Student: The target is a GTP-binding protein from an unclassified member of the Cryomorphaceae, possibly just one domain of it.

Target sequence: MKNIPDNVVFDEYELKYDAFKKPYPTSLSSPNFEKPTIRKISTSAITILKTKFKEINNEYEELLANVKYNELVYNAKYNFKPIPGQRYYLYRKENYNFLSIIKPHEWNQEFIGSFTLMSNDLWQKNS

Starting binder, a 63-residue minibinder: GPPPTEEDIREAQVALDRAYWLGPGISEEERREIRELLEKLPEEFTESDYEQARDLLESLEAQ

Computed backbone of the complex, before any changes:
């Protein structure tokens, strides 16, 4: 067999690739290979693959959000070196953001989010 | 009086940070002092650190 078990189907049932919408040497003894036999994917197999794709996509979106948060916090102004494990609060000013130990209810600053510096130097957004 | 609690120390750190961002101009020496005090966990503060924080707050408020 064969056909191509390429996983280009990922764009959809919610996917951007249209594998759902679908696709040979000279040999007299090789009638077989020109039209590869493609078995119909079972409904249960499609469901499993779709669920797996959704899980991967969610992980990718979380990674992108984490990159965005780290760029946001690392570009902010600090008046101190942050301590791993401690929680900090990010605030917006007109031309910059700044990081503070002050909680959003303790003053009138435009709050962006709460973050903890992890021991691997990544900032994690607190829920 | 009793020594400062960790909550007392956090309140001093908060006041210093607030003065830094909202107060009148802060000298470079004051910035360094605030930074050093904010780079310690409350449980790492000595009584001397706490006295330094309070003295600095009084100086900043007197401006």

What is the site like?

Tutor: It consists mostly of target loops, including K77 to I83 and I101, I102 and W107, plus a strand carrying F98 and S100. The binder meets it with two helices and a loop. All structures and binding effects here are predicted, not measured.

Student: Each candidate is compared with the parent sequence, the best design so far. What happens with R18A, Y20K and L22A?

Tutor: Predicted affinity is far lower, and no reliable pose emerges. In the parent's first helix, R18 hydrogen-bonds to the target's E106 backbone, R18 and L22 lie against its W107, and Y20 rests on its N79. With all three replaced, the cause cannot be singled out.

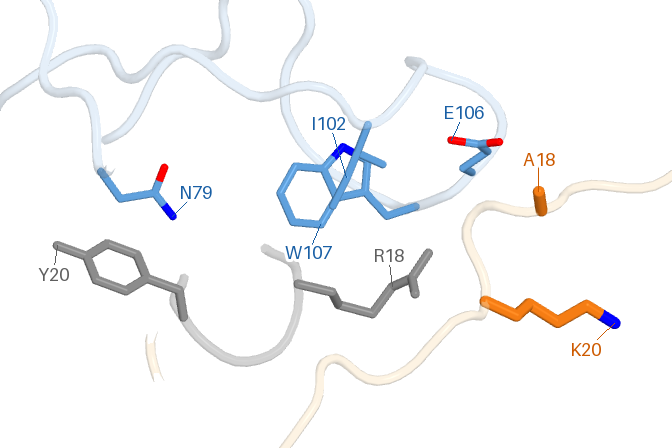
R18A and Y20K overlaid on the parent pose near target N79, E106 and W107, with old side chains gray, new ones orange and target residues blue. These views use one predicted model apiece and draw its polar contacts as dashes; some don't hold up in repeat predictions, and the text doesn't count them.

Student: And D17Q, W21I and E39I?

Tutor: This ranks far worse, with no dependable placement. Binder D17 hydrogen-bonds to target N79, S100 and the I101 backbone, while W21 packs against K77, Y78, F98 and W107. E39, in the second helix, contacts target F80 and K81. Losing either charge or the broad ring could contribute.

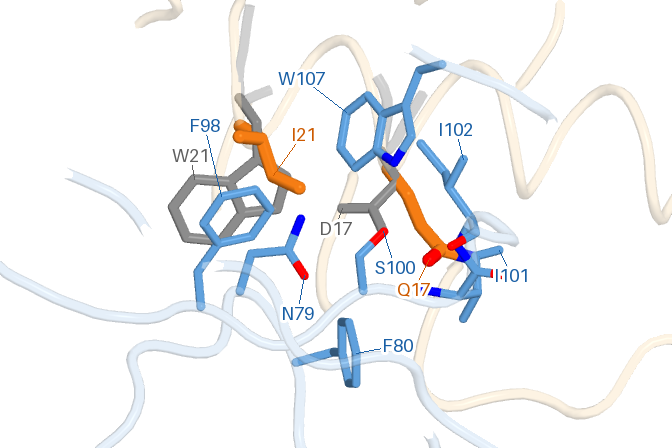
D17Q and W21I overlaid on the parent pose near target N79, F98, S100 and W107.

Student: What about D17E, R18E and E39D?

Tutor: The modelled interaction gets much weaker, and the pose is uncertain. Two acids change length, and R18E puts a negative charge by the target's acidic E106. Repulsion is plausible, but untested on its own.

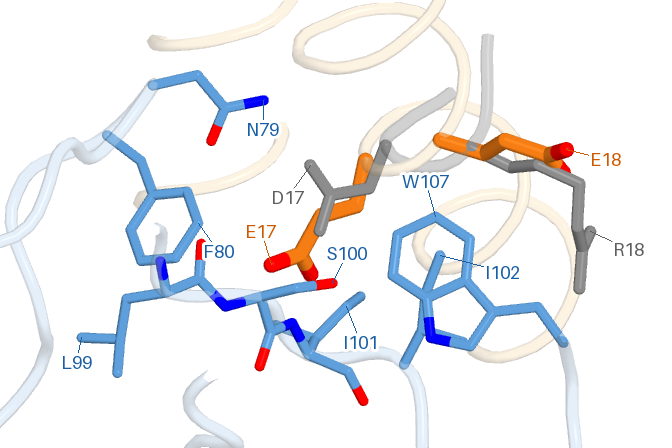
D17E and R18E overlaid on the parent pose near target S100, I102 and W107.

Student: And D17E alone?

Tutor: Predicted affinity is higher. Glutamate keeps the hydrogen bonds to target S100 and the I101 backbone, drops the one to N79, and packs on F80 and S100 instead of I101 and I102. Its extra carbon may let the carboxylate sit more comfortably. Binder W21 also gains target Y96, while the second helix loses F80. D17E is carried forward into the parent sequence.

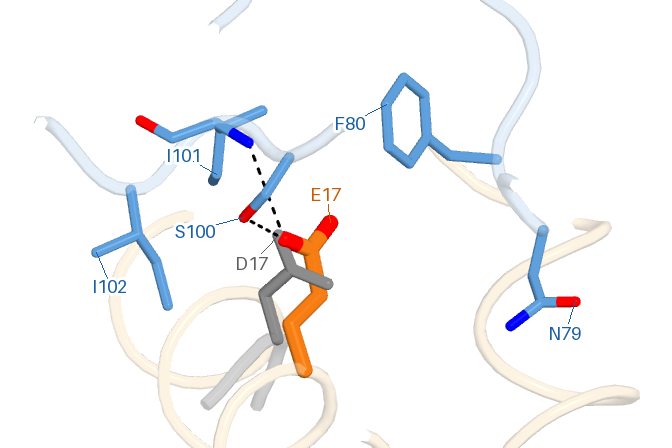
D17E beside target N79, F80, S100, I101 and I102.

Student: How do Q13R, Y20W and E39M fare?

Tutor: The modelled interface deteriorates. Binder R13 adds target F80 to its I101 contact, W20 stays on N79, and M39 packs on N79 and F80 in place of a backbone hydrogen bond to N79. Meanwhile, binder L41 loses its backbone hydrogen bond to target K81, and E44 its salt bridge there. The added packing may not repay those polar losses.

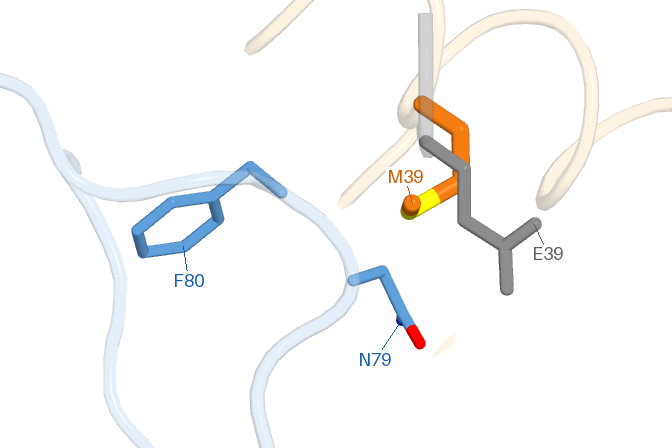
E39M beside target N79 and F80.

Student: What does V14L do?

Tutor: It ranks far worse. In the first helix, valine touches both target I101 and I102, whereas leucine touches only I101. Binder E17 also loses its hydrogen bond to the I101 backbone. The position seems to need a compact hydrophobic side chain, with leucine too long to fit.

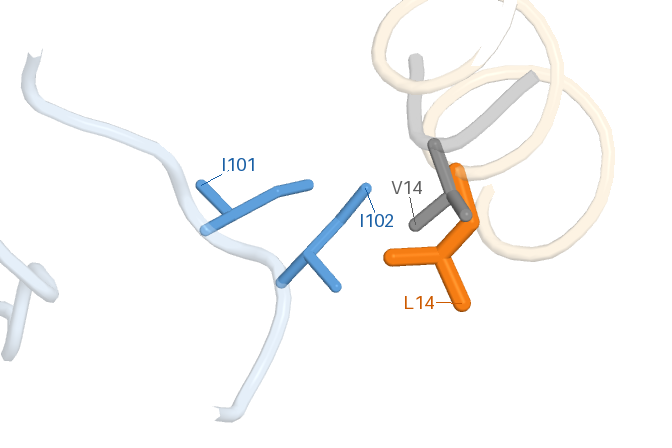
V14L beside target I101 and I102.

Student: And E17A?

Tutor: Predicted affinity is much lower, with no trustworthy pose. Alanine cannot make glutamate's side-chain hydrogen bonds to target S100 and the I101 backbone, and offers little to pack against F80. This single mutation suggests that the acid anchors the first helix.

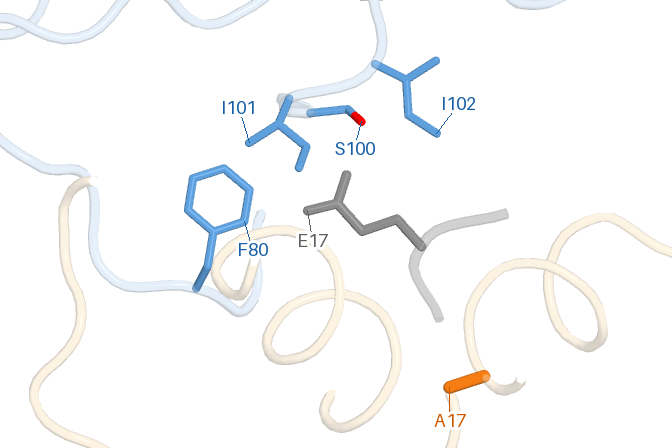
E17A overlaid on the parent pose near target F80, S100, I101 and I102.

Student: What comes of E17I, R35Y and L38H?

Tutor: The candidate ranks far worse and has no convincing placement. Isoleucine supplies bulk at binder position 17 but no side-chain hydrogen bonds. Rings also replace R35 and L38, which lie against target N79 from the second helix, so crowding could contribute too.

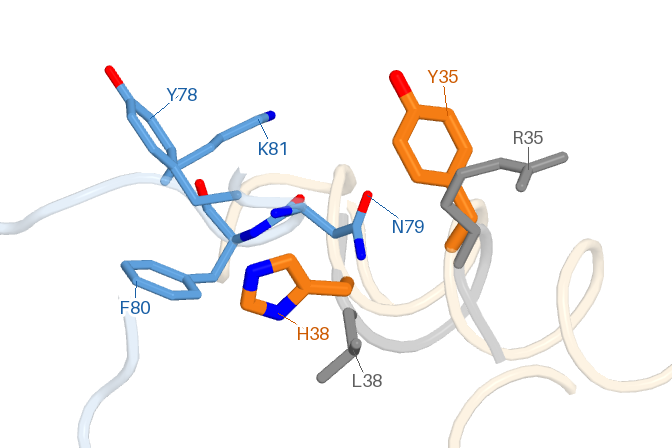
L38H and R35Y overlaid on the parent pose near target Y78, N79, F80 and K81.

Student: How about Q13L?

Tutor: Predicted affinity is essentially unchanged, so the parent sequence stays. Glutamine packs on target I101, while leucine only grazes it, suggesting a peripheral position. Binder E17 shifts toward I101 and I102 and loses its hydrogen bond to the I101 backbone. That loss alone therefore seems insufficient to explain V14L.

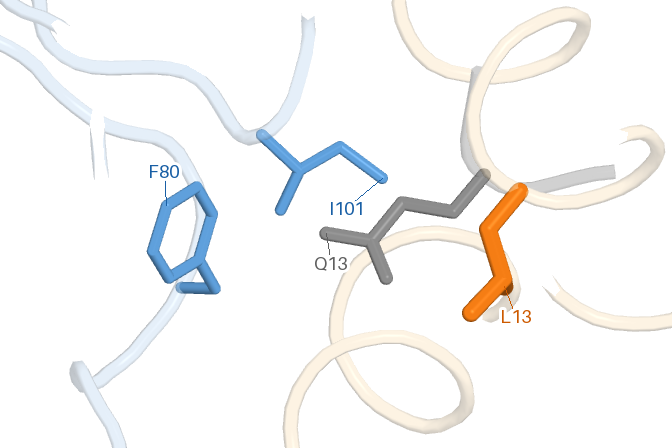
Q13L beside target F80 and I101.

Student: And E17M, L38M and L41A?

Tutor: The modelled interaction gets far weaker, leaving no reliable pose. Methionine has glutamate's reach but lacks its carboxylate. Binder L38's packing on target N79 may change too. L41, in the binder's loop, bonds to target K81 through its backbone, which alanine could in principle still do. The missing acid is a likely contributor, though not isolated here.

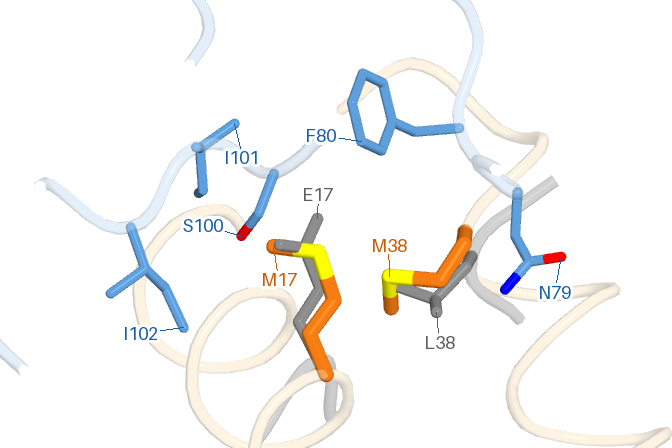
E17M and L38M overlaid on the parent pose near target N79, F80, S100 and I101.

Student: What is the effect of W21V?

Tutor: Predicted affinity is far lower, and the binder's placement is unresolved. Its tryptophan spans target K77, Y96, F98 and W107, a patch of aromatic rings and a lysine. Valine is hydrophobic too, but probably much too small to cover that surface.

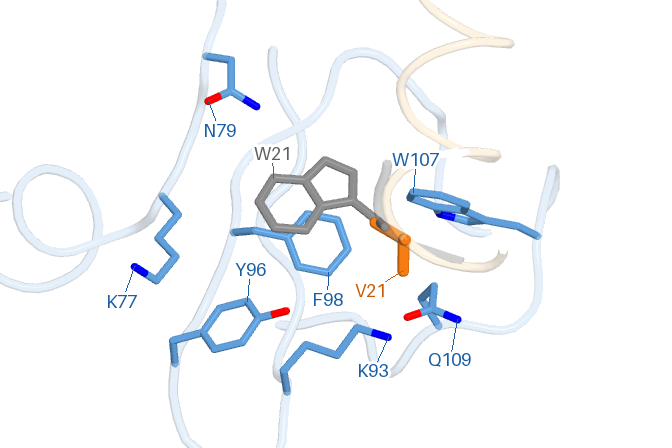
W21V overlaid on the parent pose near target K77, Y96, F98 and W107.

Student: And R35I?

Tutor: It ranks worse. Isoleucine keeps arginine's packing on target N79 and adds F80, and binder Y20 and E39 gain hydrogen bonds. However, binder Q13, E17 and R18 lose their packing on target I101, F80 and W107, respectively. Gains near the second helix may come at the first helix's expense.

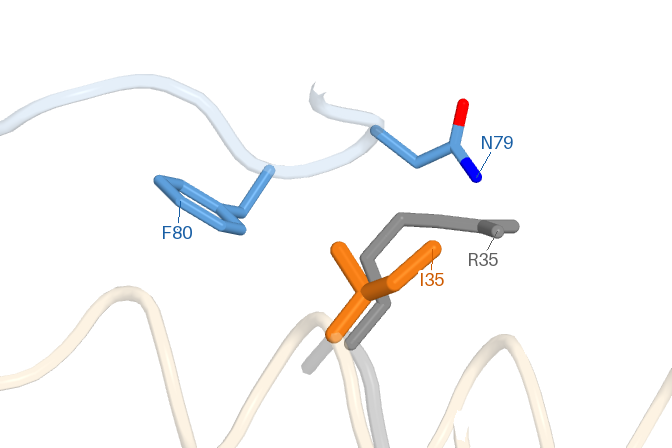
R35I beside target N79 and F80, with the parent binder overlaid on the new pose.

Student: What about R18L, L22K and E39I?

Tutor: The modelled interface deteriorates sharply, with no credible pose. Leucine cannot reproduce the arginine side chain's hydrogen bond to the target's E106 backbone. Lysine brings charge to where binder L22 meets target W107 and Q109, and isoleucine alters the position backing onto N79. Their effects cannot be separated.

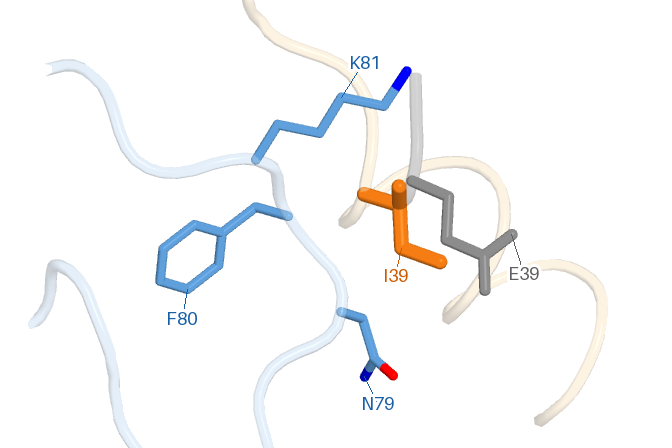
E39I overlaid on the parent pose near target N79, F80 and K81.

Student: How do R10Y, Q13K and L22A turn out?

Tutor: The modelled interaction gets stronger. Binder Y10 packs on target I101 as arginine does, K13 only brushes I101, and A22 keeps W107 but gives up Q109. Elsewhere, binder E17 gains I101 and I102, and L41 gains I83, while the bonds to target K81 and R18's packing on W107 disappear. The first helix may settle more snugly, but no single mutation can take the credit. All three enter the parent sequence.

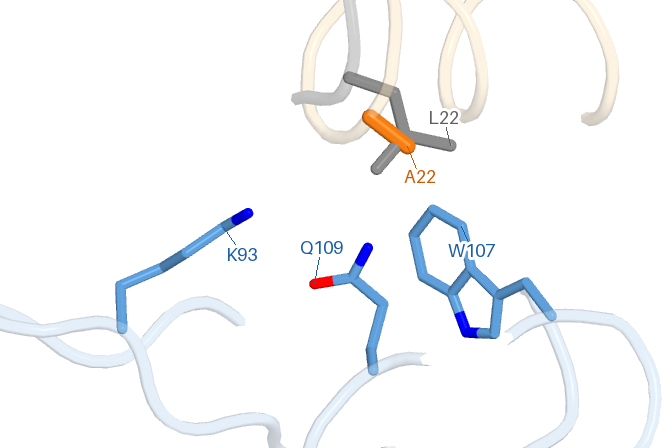
L22A beside target K93, W107 and Q109.

Student: And R18T on that parent?

Tutor: Predicted affinity is much lower, and no pose can be trusted. Arginine's remaining contact is its hydrogen bond to the target's E106 backbone, which threonine is probably too short to reach. This fits the poor results of the combinations containing alanine, glutamate or leucine here.

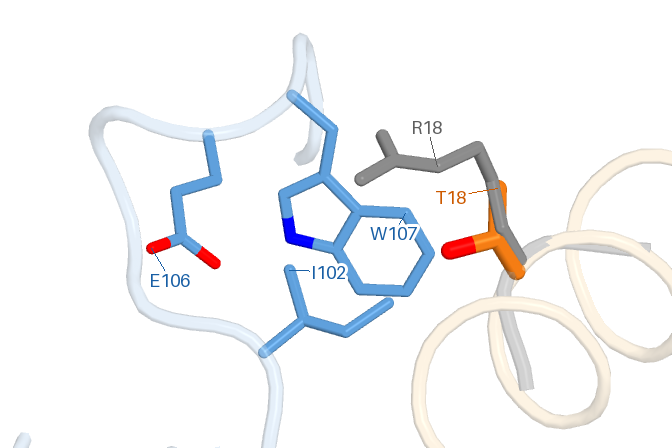
R18T overlaid on the parent pose near target I102, E106 and W107.

Student: What does Y20S do?

Tutor: It ranks far worse. Serine hydrogen-bonds to target N79, where tyrosine packs against it. Binder Y10 and E17 also lose their packing on target I101, and W21 its backbone hydrogen bond to K93. The ring may help seat the helix in a way that a small polar group cannot.

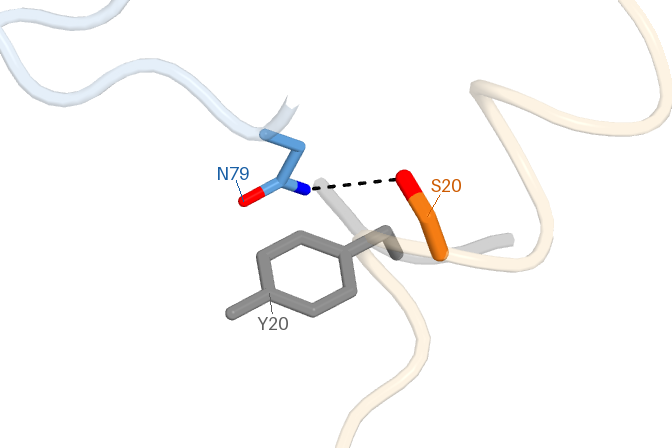
Y20S beside target N79.

Student: Which design is best overall?

Tutor: The one carrying R10Y, Q13K, D17E and L22A. It ranks far better than the start, and its interface is predicted with confidence.

Final sequence: GPPPTEEDIYEAKVALERAYWAGPGISEEERREIRELLEKLPEEFTESDYEQARDLLESLEAQ

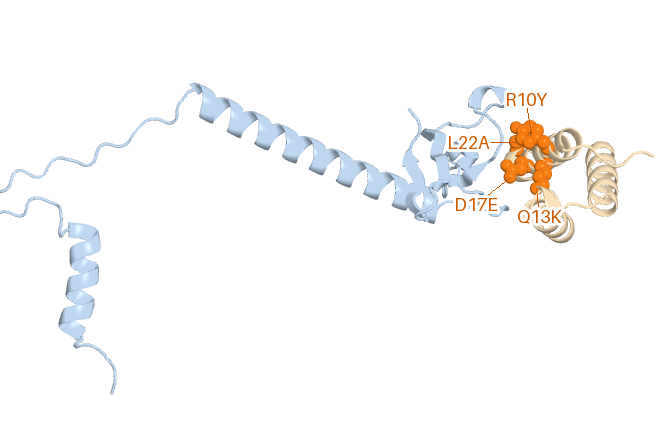
The final complex, with the target pale blue, the binder pale orange and side chains that differ from the start as orange spheres.

Student: So what does this target want from a binder?

Tutor: The predictions favor an interface carried mainly by the first helix. Binder position 17 wants an acid, preferably glutamate, directed at target S100 and the I101 backbone. Position 14 suits a compact valine against I101 and I102, and position 18 an arginine reaching the E106 backbone. Tyrosine at 20 covers target N79, while tryptophan at 21 spans K77, Y96, F98 and W107.

Binder positions 10, 13 and 22 appear more tolerant, with tyrosine, lysine and alanine favored as a set. R35, L38 and E39 support the interface at target N79, and L41 and P42 at I83, though only R35 is tested alone.

The predictions argue against lengthening V14, removing the acid at 17, or shrinking R18, Y20 or W21. They also discourage adding hydrophobic contact with target F80 from the second helix at the cost of contacts elsewhere.